# Side-chain replacements in a minibinder against a TIGR02293 family antitoxin

The target was a putative antitoxin component of a toxin-antitoxin system, a TIGR02293 family protein from Cyclobacteriaceae. The site was made of helices and adjoining loops, and included the end of the target chain.

Target sequence: MADKYSIKKLSSEYHPAILDIQELQYFFKTRTDMVSEPHPYLDDTMSFSETKVLFDFLDYSQHDVAEVMEVDPSTLFRWKKEDKTLTRLLTKTIKDMDKVIAKGVRIFGTEALFSAWLHTQNHALDHKKPADLMRDPYGLELVDQALEAMSWGSFL

The 87-residue minibinder began as: GLERELRETKEEKEENKEGFLKYLRKVIREVERVLEEGKGKESEEEIAEKVLAVIVKHAKTIVLYMNHGFTLTLEIARLEKEIREAQ

Modelled complex:
Amino acid sequence: MADKYSIKKLSSEYHPAILDIQELQYFFKTRTDMVSEPHPYLDDTMSFSETKVLFDFLDYSQHDVAEVMEVDPSTLFRWKKEDKTLTRLLTKTIKDMDKVIAKGVRIFGTEALFSAWLHTQNHALDHKKPADLMRDPYGLELVDQALEAMSWGSFL
Amino acid sequence: GLERELRETKEEKEENKEGFLKYLRKVIREVERVLEEGKGKESEEEIAEKVLAVIVKHAKTIVLYMNHGFTLTLEIARLEKEIREAQ
């Protein structure tokens, strides 16, 4: 299964129509496999370690992560050591970021192109990098709006 | 005035679109060359890695064209709104 998304399969008639669902998570599935085991409280929260894949993708420093989590660096270090269970609110914040990532990768077609966009200063976003804006909910909304506009071909 | 600025901005957007499409054709040719040169000589994995390298190599330039086009679209919308409000 490691080669499901190879360039050859993409060039050999794969279509992205399956990924047209706007609420699709990229790293963190919200799955129907939870139907038979309803643990809403436990399923609504993430551990600190589960967030690593998303922050690594964004190339966030510890300082950036601390800003997202709204804690100082020493508290973040302790949360990492303890593998702290995040609050529902922080979990939602992380999953909202993941939805924007899913949208971005879909629009740009590859992680490489989307990552390049994330880390390029964007005049339409007040000359800021989209990745830097995603650290807070208001900036995340601006990035989501920019991606939505681009999905309609606004760059053409 | 505003009408002249709008015309110039639309012209710049068309020039950016033309440059972008020309650049994309270049990237496509590089990908095609990788596929042809590797055919029957390299594994699918080796070929895929080289194609990804072409995409990564050109990613920043592609993004710059897209961002510039997006900026010009927003500027056109702003100018059109200002012209409507001046009437």
């Amino acid at each position: 299964m490691a080669d499901k998304y190879s360039i050859k399969k993409l060039s050999s008639e794969y279509h992205p129509a399956i990924l047209d669902i706007q609420e699709l998570q990229y790293f963190f599935k919200t799955r129907t496999d939870m139907v038979s085991e309803p643990h809403p409280y436990l399923d609504d929260t993430m551990s600190f370690s589960e967030t690593k894949v998303l922050f690594d993708f964004l190339d966030y420093s510890q300082h950036d992560v601390a800003e997202v989590m709204e804690v100082d660096p020493s508290t973040l270090f302790r949360w990492k050591k303890e593998d702290k269970t995040l609050t529902r609110l922080l979990t939602k914040t992380i999953k909202d970021m993941d939805k924007v990532i899913a949208k971005g990768v879909r629009i740009f077609g590859t992680e490489a192109l989307f990552s390049a966009w994330l880390h390029t200063q964007n005049h339409a976003l007040d000359h800021k990098k989209p990745a830097d804006l995603m650290r807070d909910p208001y900036g995340l909304e601006l990035v989501d709006q920019a991606l939505e506009a681009m999905s309609w071909g606004s760059f053409l | 005035g505003l009408e002249r600025e709008l015309r110039e901005t639309k012209e710049e957007k068309e020039e950016n679109k033309e440059g972008f499409l020309k650049y994309l054709r270049k990237v496509i040719r590089e990908v095609e060359r990788v596929l042809e040169e590797g055919k029957g000589k390299e594994s699918e994995e080796e070929i895929a890695e080289k194609v990804l390298a072409v995409i990564v190599k050109h990613a920043k330039t592609i993004v710059l064209y897209m961002n510039h086009g997006f900026t010009l679209t927003l500027e056109i919308a702003r100018l059109e709104k200002e012209i409507r409000e001046a009437q």

All structures were computed, and every rise or fall in binding was a prediction that no measurement confirmed.

## Along the second helix

The replacement E45F greatly reduced predicted binding relative to the starting design. Binder E45, in the second helix, had made no lasting contact with the target, yet with phenylalanine there the complex could not be modelled with confidence. The contacts did not explain this result.

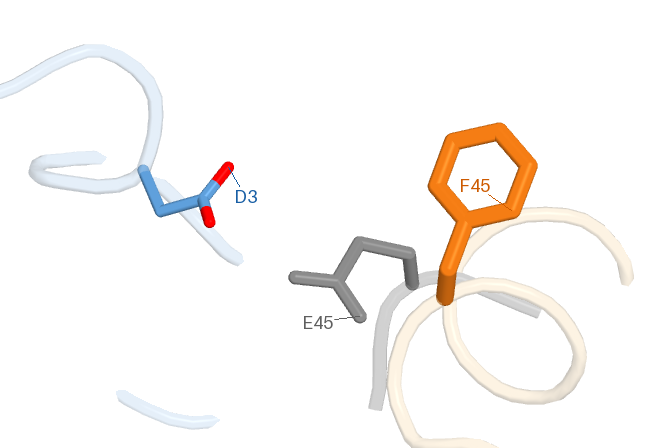
E45F overlaid on the earlier pose near target D3, with the old side chain in gray, the new one in orange and the target in blue. Only one of the repeated predictions is pictured each time, with dashes for its possible hydrogen bonds; the text follows the consensus of the predictions, so the two can differ.

N67Y was predicted to bind far worse. Further along the same helix, binder N67 had formed hydrogen bonds to target W117 and N122, whereas the tyrosine variant had no reliable placement. A compact amide can both donate and accept hydrogen bonds, and the much larger ring probably could not reproduce its geometry.

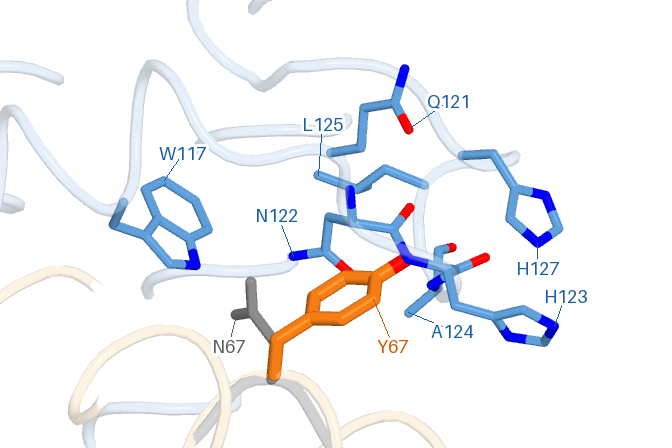
N67Y overlaid on the earlier pose, with target residues including W117, N122 and H123.

With M66W, predicted binding fell sharply. Binder M66 had rested against target F108, M150 and F155, and no convincing arrangement emerged for tryptophan. Both side chains are hydrophobic, so shape was the likely problem: methionine can bend to fit between its neighbors, while an indole is broad and rigid.

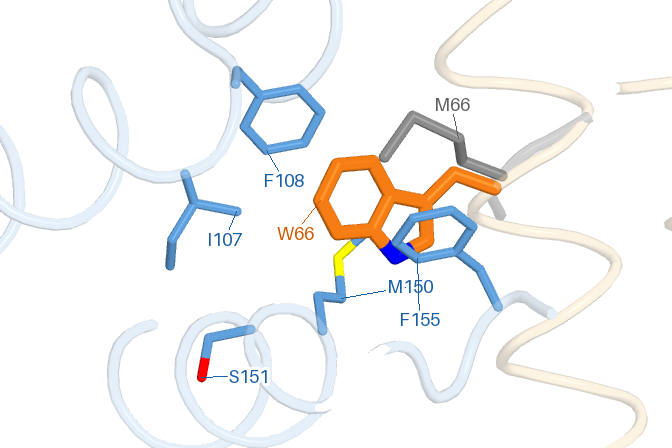
M66W overlaid on the earlier pose, with target residues including F108, M150 and F155.

The N67M variant showed a large reduction in predicted binding. Methionine removed the amide that had bonded to target W117 and N122, and the binder's position became uncertain. That a flexible side chain also fared badly suggested that the difficulty at this position went beyond the bulk of a ring.

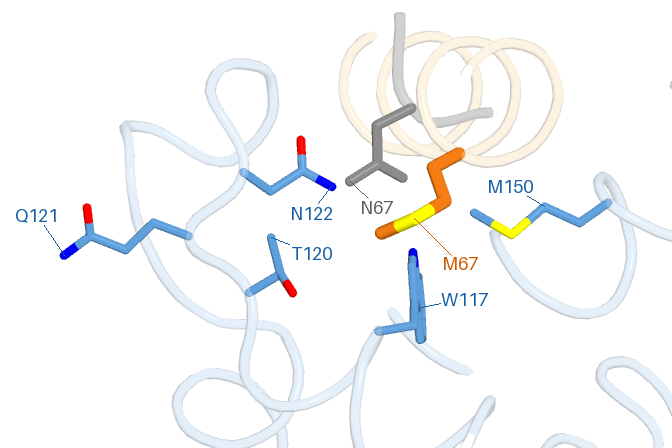
N67M beside target W117, T120, Q121, N122 and M150.

N67V was also predicted to bind much worse, leaving the starting design as the running best. Valine is small, but its side chain offered no hydrogen bonds to target W117 or N122, and the variant yielded no dependable complex. Together, the tyrosine, methionine and valine results implied that binder position 67 needed polar groups at the reach of asparagine.

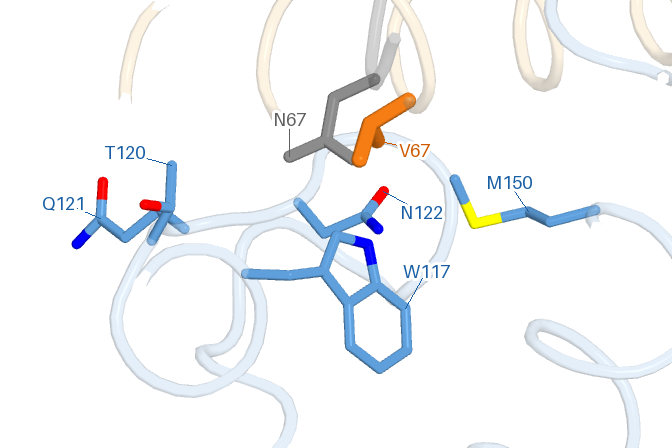
N67V overlaid on the earlier pose, with target residues including W117 and N122.

L64Q improved predicted binding and became the running best. Binder L64 had only grazed target T120, and glutamine made no persistent contact at all. A polar residue may have been comfortable at this margin of the interface, but no new interaction accounted for the gain, so it established no general preference.

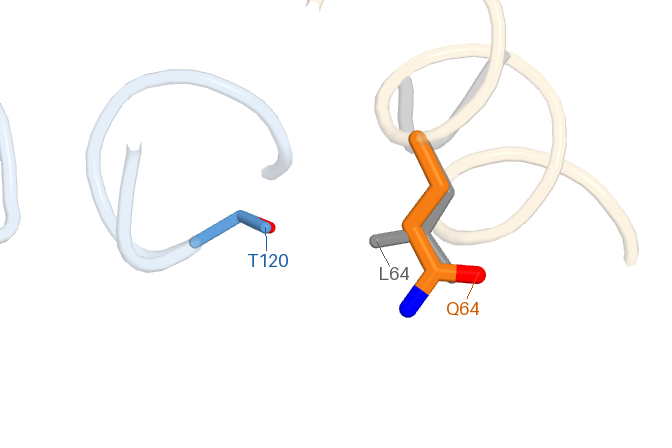
L64Q next to target T120.

Predicted binding was reduced by I62V, which was not kept. Both isoleucine and valine at binder position 62 lay against target L113. Valine is one carbon smaller and presumably filled the space less well, a reminder that a contact can survive while its fit deteriorates.

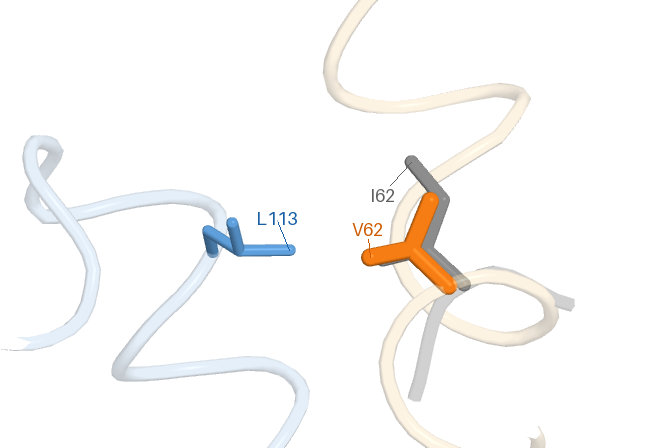
I62V beside target L113, with the old binder overlaid on the new pose.

## The first helix and the interface rim

Adding L35K improved predicted binding, and the running best now carried L35K/L64Q. In the binder's first helix, L35 had lacked a stable target contact, while lysine lightly brushed target Y26. The clearer changes lay elsewhere: binder F20 gained packing against target L24, and binder L24 against target E23 and F27. The lysine may have helped indirectly, by letting the first helix settle along this stretch of the target.

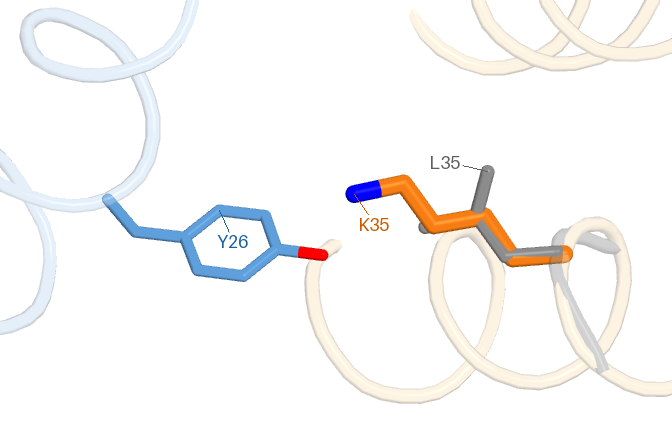
L35K near target Y26, with the old binder overlaid on the new pose.

F20H was predicted to bind far worse than the running best. Binder F20 had nestled against target L24 and F155, linking parts of the target that are distant in sequence. With histidine, the binder could not be placed reliably. The smaller, more polar ring was probably a poor match for these hydrophobic partners.

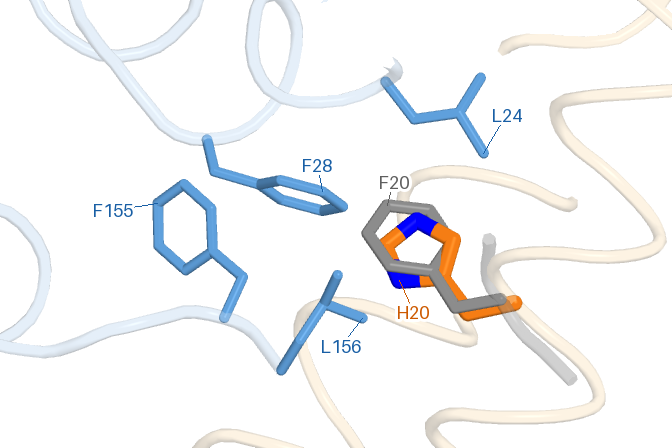
F20H among target L24, F28, F155 and L156.

Q64L improved predicted binding and was carried forward, together with K35. The restored leucine again made glancing contact with target T120, which glutamine had not. Binder K60 also gained packing against target T120, and binder F70 against target M150. Because opposite replacements at position 64 had each been favored, neither residue was inherently better. The preference may have depended on K35 and the seating of the first helix, or partly reflected variation between predictions.

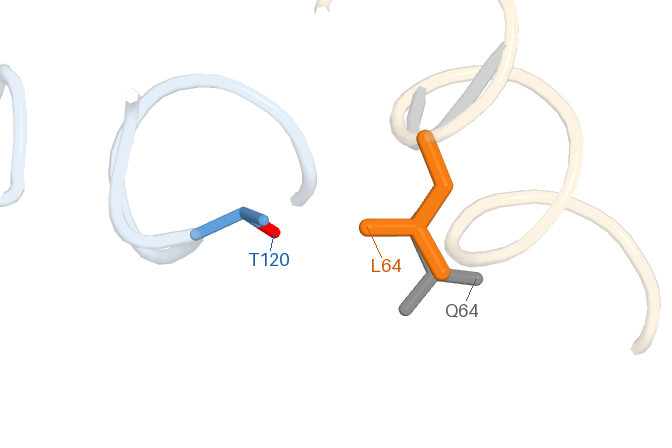
Q64L next to target T120.

The binder replacement L24Q reduced predicted binding. Leucine had lain against target E23 and F27, whereas glutamine only skimmed target I18 and L19, and the binder shifted. Binder L21 lost its contact with target L24, and binder R25 lost both its packing and its salt bridge with target E23. The leucine therefore seemed to hold the first helix where its neighbors could reach their own partners.

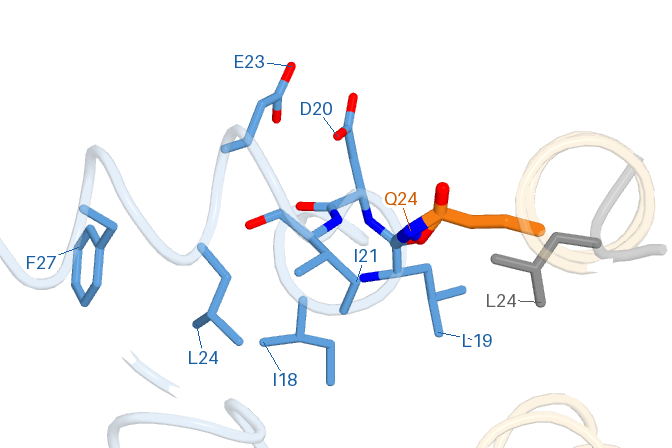
Binder L24Q with target residues including I18, L19, E23 and F27.

## Facing the end of the target chain

F70R brought a steep drop in predicted binding. In the binder's second helix, F70 had been surrounded by target A124, A146, A149, M150, S154 and F155. The arginine variant gave no trustworthy model of the complex. This largely nonpolar pocket probably suited a flat aromatic ring and offered little compensation for burying a positive charge.

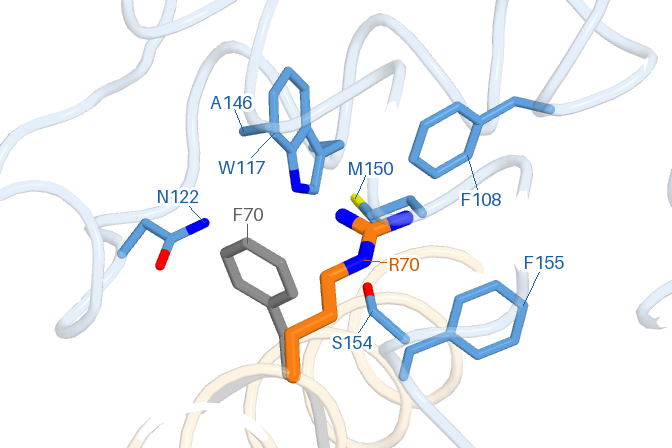
F70R overlaid on the earlier pose, with target residues including A146, M150, S154 and F155.

## Around target Y26

V31I left predicted binding essentially unchanged, so the running best kept valine. Binder V31, in the first helix, had leaned on target Y26, and isoleucine reached target F27 as well. There appeared to be room for the extra carbon, but the added contact brought no evident benefit.

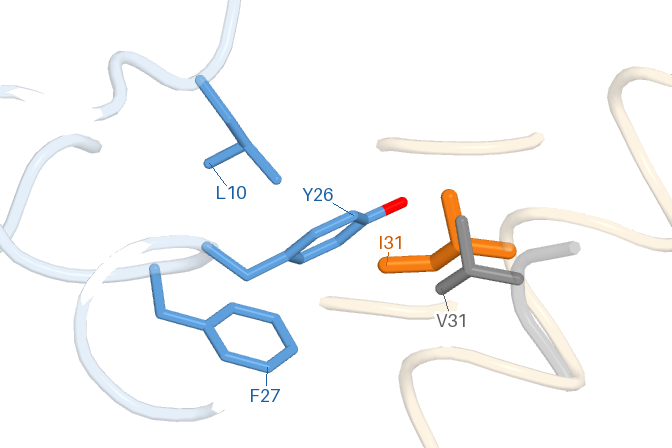
V31I beside target L10, Y26 and F27.

The K35Q variant was predicted to bind about as well as the running best, and lysine stayed. Glutamine gave up the light touch on target Y26, and the hydrogen bond from binder E32 to that tyrosine also disappeared. Neither interaction, nor the positive charge, therefore seemed essential. The earlier gain at position 35 may have come mainly from exchanging leucine for a polar residue.

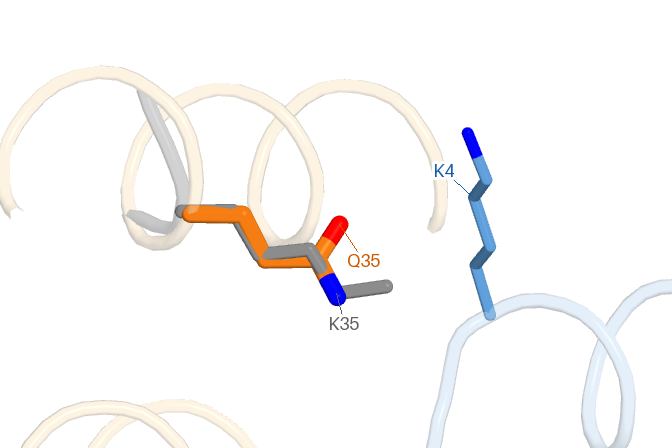
K35Q with target K4, the old binder overlaid on the new pose.

## Around target L113 and A116

A59V greatly reduced predicted binding and was set aside. In the binder's second helix, A59 had been in faint contact with target A112, L113 and A116. Valine pressed more fully against L113 and A116, but packing was lost between binder L21 and target L24, binder I55 and target L113, and binder F70 and target M150. The branched side chain probably acted as a wedge, gaining local contact at the expense of the wider fit.

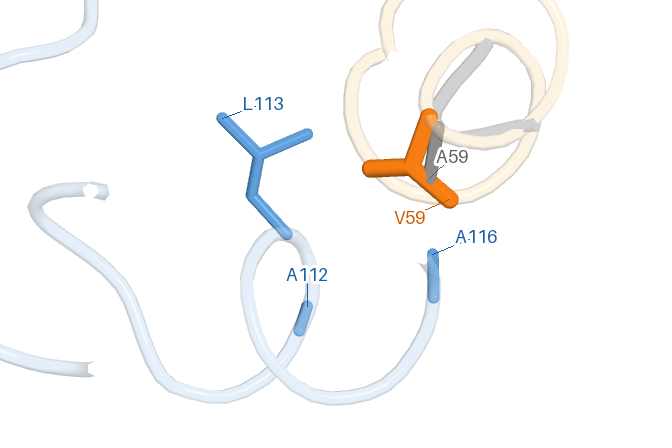
A59V facing target A112, L113 and A116.

## The interface as a whole

The best design overall was: GLERELRETKEEKEENKEGFLKYLRKVIREVERVKEEGKGKESEEEIAEKVLAVIVKHAKTIVLYMNHGFTLTLEIARLEKEIREAQ

It was predicted to bind far better than the starting design, and its interface was modelled with confidence. Since position 64 had returned to leucine, L35K was the only net replacement. The second helix kept its original partners, while the first helix engaged the target along much more of its length.

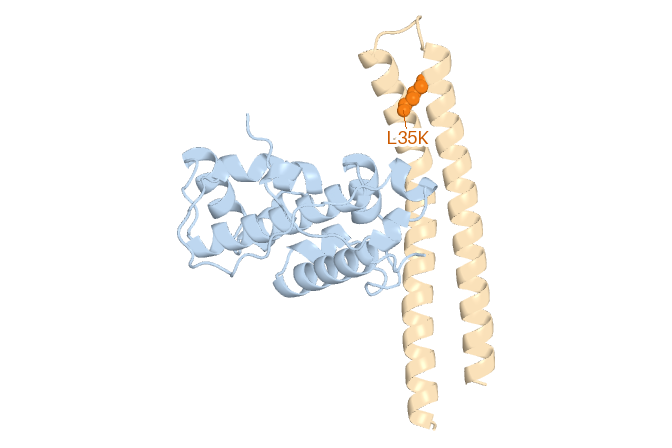
The final complex, with the target in pale blue, the binder in pale orange and the side chain that differs from the start as orange spheres.

On the binder's second helix, the predictions favored asparagine at 67 for hydrogen bonds to target W117 and N122, set among closely fitted hydrophobic residues. These were a flexible methionine at 66 against target F108, M150 and F155, a phenylalanine at 70 in the neighboring pocket, and an isoleucine at 62 on target L113. Position 59 fared better with a small alanine.

On the first helix, they favored phenylalanine at 20 and leucine at 24, facing the target surface around L24, F27 and F155, with binder R25 paired to target E23. Position 31 accepted valine or isoleucine, and position 35 did well with polar lysine or glutamine. The changes to avoid, by these predictions, were extra bulk at binder positions 59 and 66, a shorter side chain at 62, polar or charged residues at 20, 24 and 70, phenylalanine at 45, and loss of the amide at 67.